# Side-chain replacements in a minibinder against a ricin B lectin domain protein

Our target is a ricin B lectin domain-containing protein from Tenacibaculum: MGMSSSRRYGSPPIQTITMVTTSTESDWKVRHAGSVGAIKWHALGNTYERNMPEINLSSSAGRKKIIIESSKGLNGLYCLGNGLTTLDLTNNPSLVYLSCTDNFLNILDVSKNNRLLQINCKYNSNLTKIHVNQNQLDILNGVTPQPDDWSWIKDPSATYVLKQ

Our starting design is an 87-residue minibinder: MSKKEEREAKKAKLAKLKSLKKDANKTFKWFVKLEEKIIKEMEKAGGDPDSEEFDNPKEDISDAKAQHKKDQKRLKRRIKKLEKELA

A model of the two together, with the target as the first chain:
Amino acid sequence: MGMSSSRRYGSPPIQTITMVTTSTESDWKVRHAGSVGAIKWHALGNTYERNMPEINLSSSAGRKKIIIESSKGLNGLYCLGNGLTTLDLTNNPSLVYLSCTDNFLNILDVSKNNRLLQINCKYNSNLTKIHVNQNQLDILNGVTPQPDDWSWIKDPSATYVLKQ
Amino acid sequence: MSKKEEREAKKAKLAKLKSLKKDANKTFKWFVKLEEKIIKEMEKAGGDPDSEEFDNPKEDISDAKAQHKKDQKRLKRRIKKLEKELA
């Protein structure tokens, strides 16, 4: 007999990640997206109830918004070379692992992602500021010990900046 | 663009591709670890990670392996092409 869902009063808020891409690929896809709960994607008027759907972006040449919703939040996101100009993580506090290498990000705010252990944001040539919270900054500056599996990788030109 | 400038651009692209290829193995390991943690968390909640109730994390590991292999082959081909052009 399989596990049934728990009964509860008041649902926790759905977590979201918002992306903006200039990609026109017909088979646009992240390398990985994982959650202990369901993942739903919205793009160009379509809805996908899969972790890693292929999304056809070839019908629009401009900047396209892609929204990921998850009842339990994404624990990991691996978006290598996805043409991203925006990656808004502020409403997905469950995130533990992020790779957003080889995109076009100007800013990255991880100050709401206090569970984040591993990040790779290399090859975002215009990314100068990575906004962090005080707990994260203390670890990065050696004030508090690094947790197990800690690995934060950025371009040398980017700086970790405290978000107030 | 001069031939010298074109050659320097190819060298920079080659260095970037080699770095991306090496980093991809580390990133792949991160995401396999994530899927393993998801499986453990599902088991602690009394769920069956093989059921249709969850998007299947064992299938996600298989998909990640396939994509990683595909990415590595693409990068290898691009690296070899640039190395021949610079030889």
């Amino acid at each position: 007999m399989g596990m049934s869902s728990s009964r509860r009063y008041g649902s926790p808020p759905i977590q979201t990640i918002t992306m903006v891409t200039t990609s026109t690929e017909s088979d646009w896809k992240v390398r990985h997206a994982g959650s202990v709960g369901a993942i739903k994607w919205h793009a160009l008027g379509n809805t996908y109830e899969r972790n890693m759907p292929e999304i056809n972006l070839s019908s629009s040449a401009g900047r396209k918004k892609i929204i990921i919703e998850s009842s339990k939040g994404l624990n990991g996101l691996y978006c290598l070379g996805n043409g991203l100009t925006t990656l808004d993580l502020t409403n997905n506090p469950s995130l533990v692992y992020l790779s957003c290498t080889d995109n076009f990000l100007n800013i990255l705010d991880v100050s709401k992602n206090n569970r984040l252990l591993q990040i790779n944001c290399k090859y975002n040539s215009n990314l100068t500021k990575i906004h962090v919270n005080q707990n994260q900054l203390d670890i990065l500056n050696g004030v508090t010990p690094q947790p197990d599996d800690w690995s934060w990788i950025k371009d040398p030109s980017a700086t970790y900046v405290l978000k107030q | 663009m001069s031939k010298k400038e074109e050659r320097e651009a190819k060298k920079a692209k080659l260095a970037k591709l080699k770095s991306l290829k090496k980093d991809a193995n580390k990133t792949f390991k991160w995401f396999v670890k994530l899927e393993e943690k998801i499986i453990k968390e599902m088991e602690k909640a009394g769920g069956d990670p093989d059921s249709e109730e969850f998007d299947n994390p064992k299938e996600d590991i298989s998909d990640a392996k396939a994509q990683h292999k595909k990415d590595q082959k693409r990068l290898k081909r691009r690296i070899k092409k640039l190395e021949k052009e610079l030889a």

Let's walk across the site. Binder helix 1 runs from the target's K122 and Y123 loop, over strands bearing Y78, Y97 and H32, to the loop at V36. Binder helix 2 lies alongside, facing target R31, N51 and M52.

Every structure and effect on binding here is computed, a plausible guess rather than a measurement. Each step modifies the parent sequence, meaning the best design so far.

## Step 1: L20→G

Judged against the parent sequence, the L20→G variant's predicted hold on the target is far looser. Binder L20, on helix 1, rests against target Y123; with glycine, no reliable placement emerges. Glycine removes the side chain and tends to destabilize helices, and either could matter. We keep leucine.

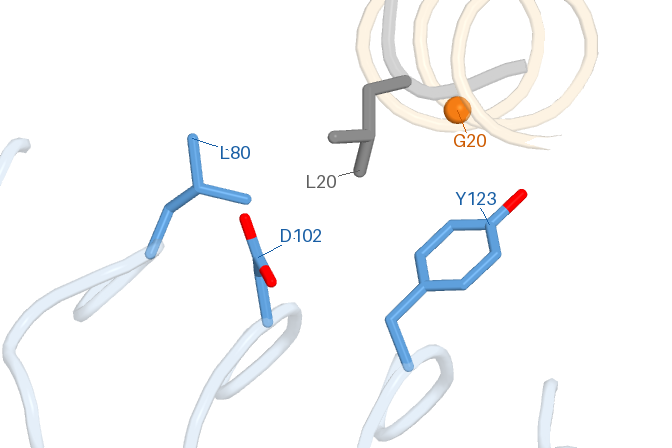
L20→G near target L80, D102 and Y123, with the old side chain gray, the new residue orange and target residues blue. Throughout, dashed lines are the polar contacts of just the one model drawn; a bond that most other predictions lack is treated as absent in the text.

## Step 2: L34→K and I38→M

What L34→K and I38→M produce together is weaker predicted binding. On helix 1, L34 lies against target N75 and Y97, and I38 against target G34, S35 and V36. In the variant the binder shifts, lysine only grazes target Y97 and D149, and methionine retains just V36. Thinner packing is a likely cause, though we cannot divide the blame. Neither is kept.

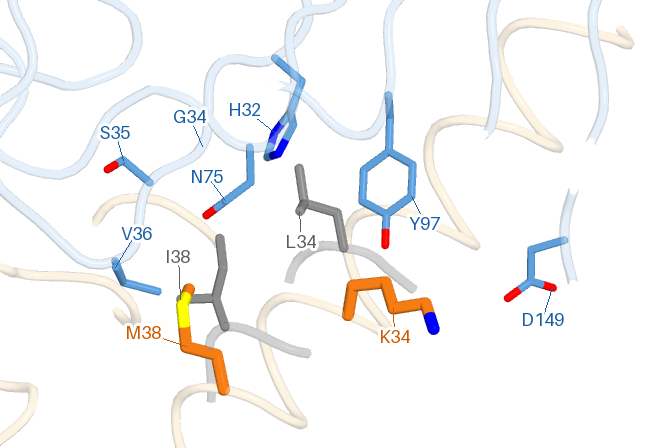
L34→K and I38→M with target G34, S35, V36, N75, Y97 and D149.

## Step 3: F31→N

The computed outcome of F31→N is a loss of binding. This helix 1 ring nestles among target H32, G76, L77, Y78 and Y97, whereas asparagine reaches only H32 and Y97. Binder T27 gains a hydrogen bond to target Y97, but binder L34 loses touch with that ring. A small amide seems a poor filler for this aromatic patch, so phenylalanine stays.

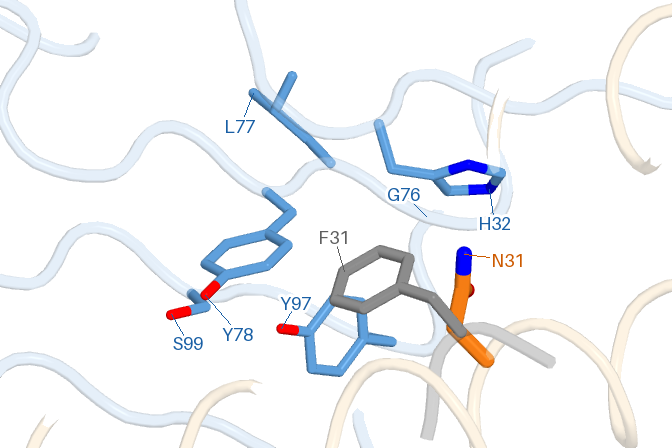
F31→N among target H32, G76, L77, Y78 and Y97.

## Step 4: D23→N and F31→E

With D23→N and F31→E, both on helix 1, the modelled hold is far looser, and the binder finds no convincing position. Asparagine cannot preserve D23's salt bridge to target K122, and glutamate puts a charge where F31 meets the target's rings. Either could hurt, and we drop both.

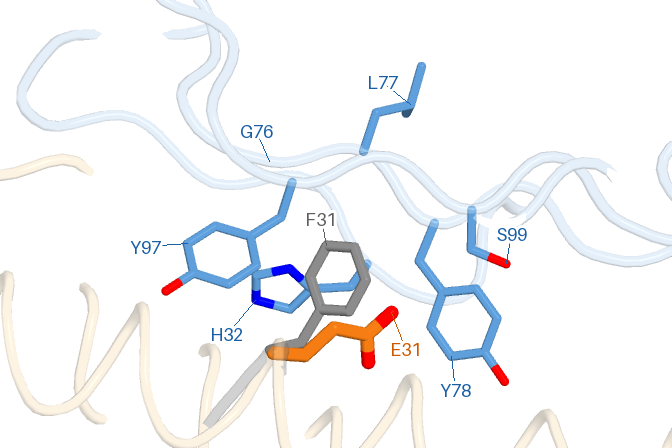
F31→E, with the variant laid onto the earlier design's pose, near target H32, Y78 and Y97.

## Step 5: D63→F

D63→F produces much weaker predicted binding. Binder D63, on helix 2, only brushes target M52, yet the variant has no dependable bound arrangement. That faint contact does not explain so large an effect. Aspartate remains.

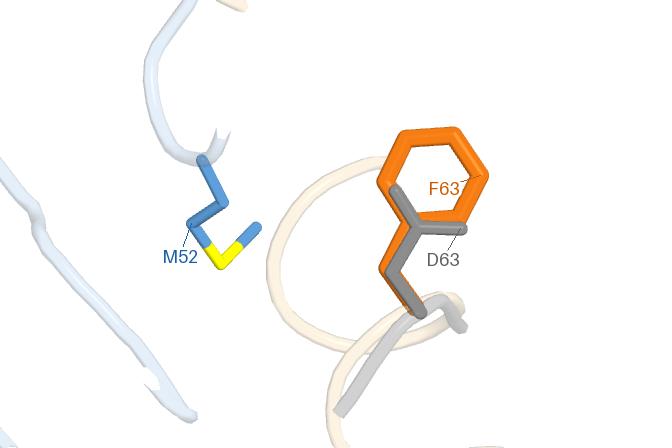
D63→F beside target M52.

## Step 6: T27→K

The expected outcome of T27→K is a large loss of binding. Binder T27 sits midway along helix 1 against target Y78, and with lysine the docking becomes uncertain. Perhaps a long, positive side chain is unwelcome against these strands, just a turn from where the helix meets target K122. The parent sequence stands.

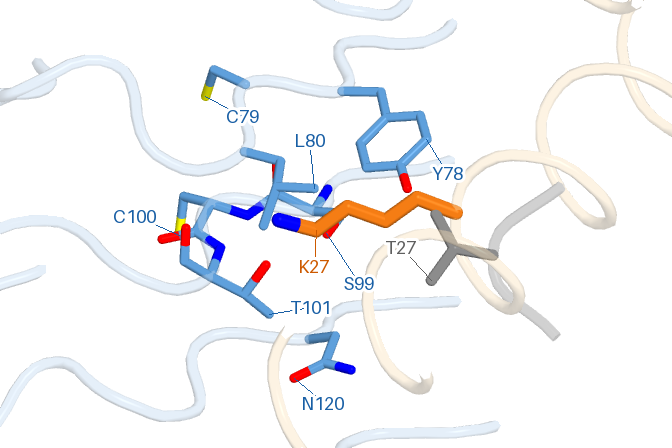
T27→K, with the variant laid onto the earlier design's pose, near target Y78, S99 and N120.

## Step 7: D23→Y and F31→N

Compared with the parent sequence, the variant with D23→Y and F31→N has a far looser predicted hold. It cannot be placed reliably, having given up both the charge that pairs with target K122 and the ring at binder position 31. F31→N alone costs less, which suggests that tyrosine adds damage of its own. Neither goes forward.

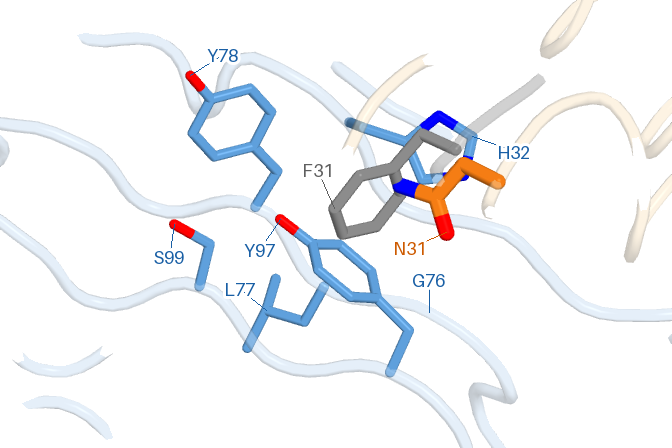
F31→N with target H32, G76, L77, Y78 and Y97.

## Step 8: D23→T

What D23→T produces is much weaker computed binding, again without a trustworthy placement. Here position 23 changes alone. Threonine, like asparagine and tyrosine, is neutral, so the missing salt bridge to target K122 is a plausible common thread. We keep aspartate.

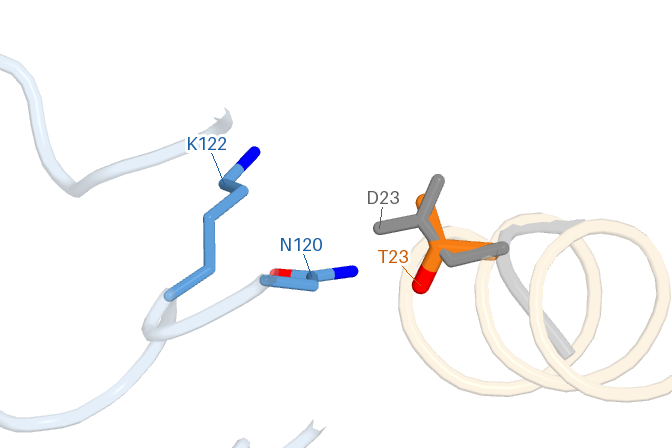
D23→T near target N120 and K122.

## Step 9: Q67→Y

The outcome of Q67→Y is no real change in predicted binding. Glutamine and tyrosine both lean on target R31 from helix 2, and elsewhere binder L20 picks up target D102. The ring apparently does much the same job as the amide, so glutamine stays.

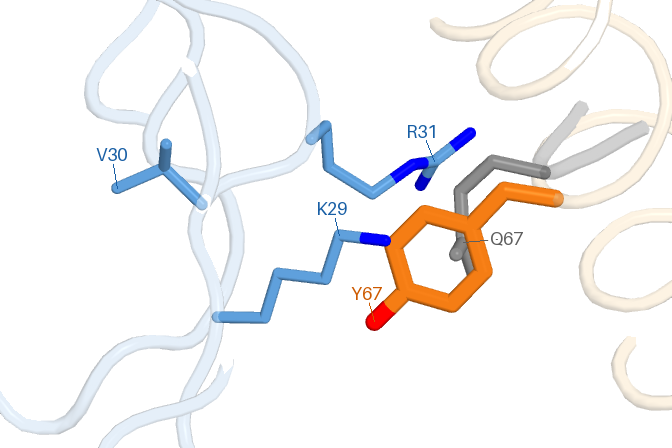
Q67→Y alongside target K29, V30 and R31.

## Step 10: S19→D

Judged against the parent sequence, the S19→D variant's modelled hold is firmer. On helix 1, serine hydrogen-bonds to target K122 and Y123. Aspartate keeps the hydrogen bond and packing with Y123 and forms a salt bridge with K122, which probably favors a charged partner.

The binder also shifts: its E59, D60 and D63 form salt bridges with target R50, while D60 loses its hydrogen bond to target N51. The benefit may therefore come from both helices. D19 enters the parent sequence.

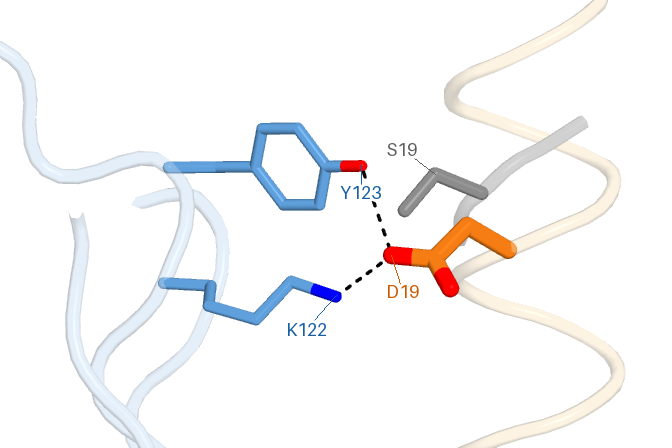
S19→D with target K122 and Y123.

## Step 11: T27→E and F28→L

Together, T27→E and F28→L produce tighter predicted binding. Binder T27 by now rests on target Y97. Glutamate lies against target Y78 and Y97 and hydrogen-bonds to Y97, S99 and N120, its carbon stem suiting the rings and its tip accepting from polar groups. Next door, binder F28 has no lasting contact, and leucine merely skims target H32.

Elsewhere, binder F31 reaches target A33, binder K33 forms a salt bridge with target D149, and binder D60 regains its bond to target N51. The contacts point toward glutamate, but neither replacement is tested alone. Both are carried forward.

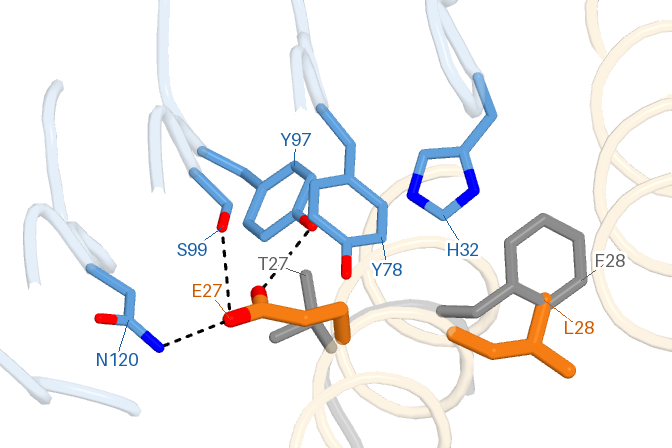
T27→E and F28→L with target H32, Y78, Y97, S99 and N120.

## Step 12: L34→M and E35→R

The computed outcome of L34→M with E35→R is a loss of binding. Methionine keeps leucine's contact with target N75 but trades V96 for Y97. Binder E35 hardly reaches target G34 and N75, while arginine meets G34 and hydrogen-bonds to the target's S35 backbone. Along the helix, however, binder E27 loses its packing and hydrogen bond with target Y97. That may outweigh the new contacts, and we keep neither replacement.

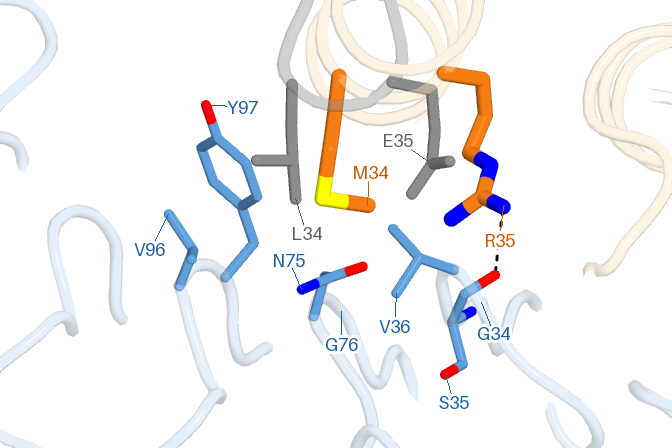
L34→M and E35→R near target G34, S35, N75, V96 and Y97.

## Step 13: D71→L

The D71→L variant's predicted hold is looser than that of the parent sequence. Binder D71, on helix 2, forms a salt bridge with target R31. Leucine still touches R31 and adds target L80, but cannot pair with the charge. The binder shifts, and its E59 also loses the bridge to target R50. Added packing seems not to repay those charge pairs, so aspartate stays.

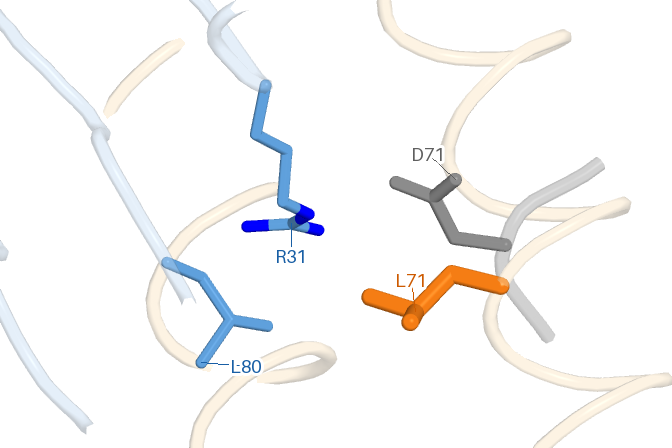
D71→L with target R31 and L80.

## Step 14: A24→L

What A24→L produces is weaker modelled binding. On helix 1, alanine just grazes target Y78, while leucine presses against target R31. The binder moves and makes some new contacts, but its L20 leaves target L80 and its E27 leaves target Y97. The extra bulk may lever the helix out of place. We keep alanine.

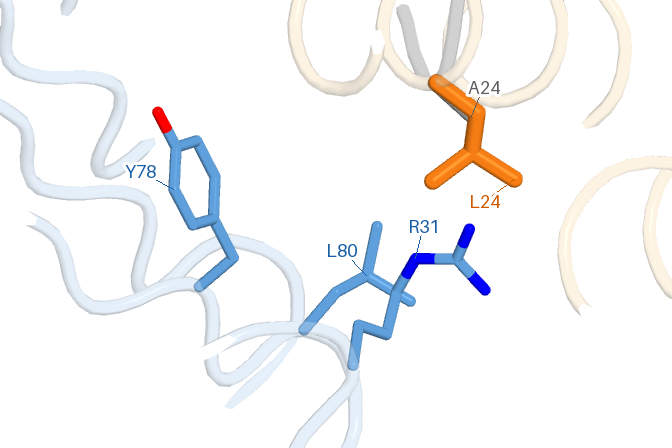
A24→L near target R31, Y78 and L80.

## Step 15: E35→F

The expected outcome of E35→F is a gain in binding. Where glutamate makes only glancing contact from helix 1, phenylalanine settles against target G34, S35 and N75. Glycine leaves the target's backbone exposed, which plausibly suits a flat ring. On helix 2, N56 gains hydrogen bonds with target G37 and R50, although binder D63 loses its bridge to R50. F35 joins the parent sequence.

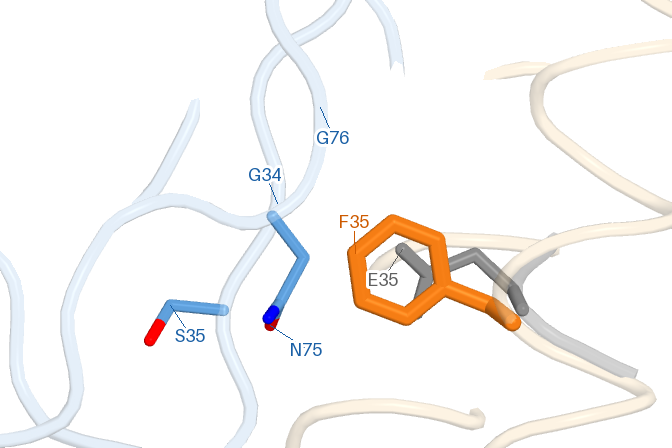
E35→F with target G34, S35, N75 and G76.

## Step 16: F35→S

Judged against the parent sequence, the F35→S variant's predicted hold is far looser. The ring's packing against target G34, S35 and N75 disappears, and serine makes no persistent contact. The binder shifts, with its L20 losing target L80 and its E27 losing target Y97. This supports the idea that the ring helps seat helix 1, and phenylalanine stays.

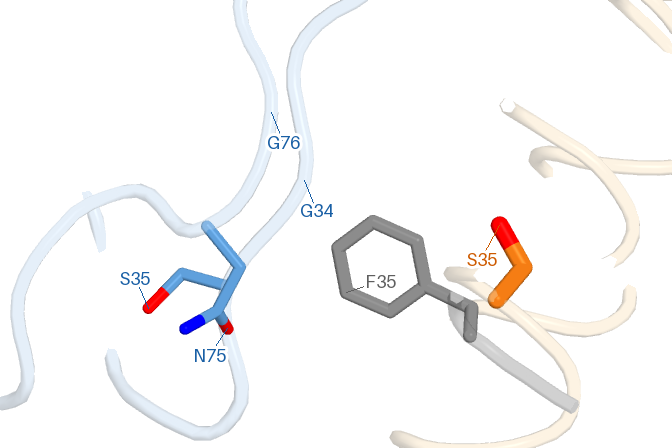
F35→S with target G34, S35, N75 and G76.

## S19→D, T27→E, F28→L and E35→F together

The best design in our series carries these four replacements. It is predicted to bind far better than the start, and its interface is modelled with confidence.

Here is its sequence: MSKKEEREAKKAKLAKLKDLKKDANKELKWFVKLFEKIIKEMEKAGGDPDSEEFDNPKEDISDAKAQHKKDQKRLKRRIKKLEKELA

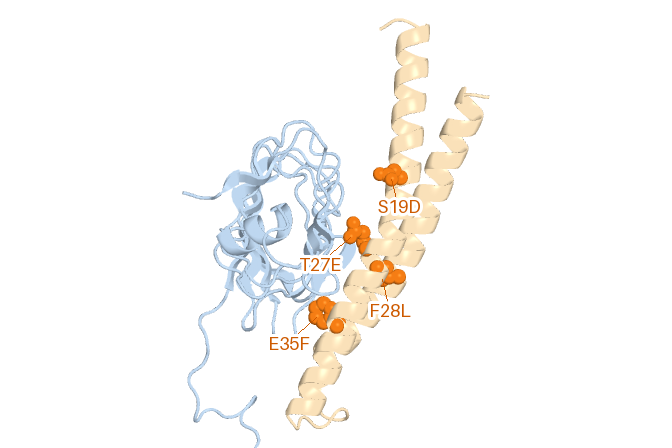
The whole final complex, with the target pale blue, the binder pale orange and side chains that differ from the start as orange spheres.

So what does this target want? On binder helix 1, the predictions favor aspartates at 19 and 23 facing target K122, and leucine at 20 against target L80 and Y123. They favor glutamate at 27, tested only alongside L28, reaching target Y97, S99 and N120. Farther along, they favor large nonpolar side chains: binder F31 between target H32 and Y97, and binder F35 over target G34, with the binder's W30 and L34 packing nearby.

On helix 2, the favored side chains are largely acidic, with D71 pairing with target R31, and binder E59 and D60 with target R50. Binder position 67 accepts either glutamine or tyrosine.

As for what to avoid in the binder, the predictions argue against shrinking 20, 31 or 35, removing the charge at 23 or 71, and placing leucine at 24, lysine at 27 or phenylalanine at 63.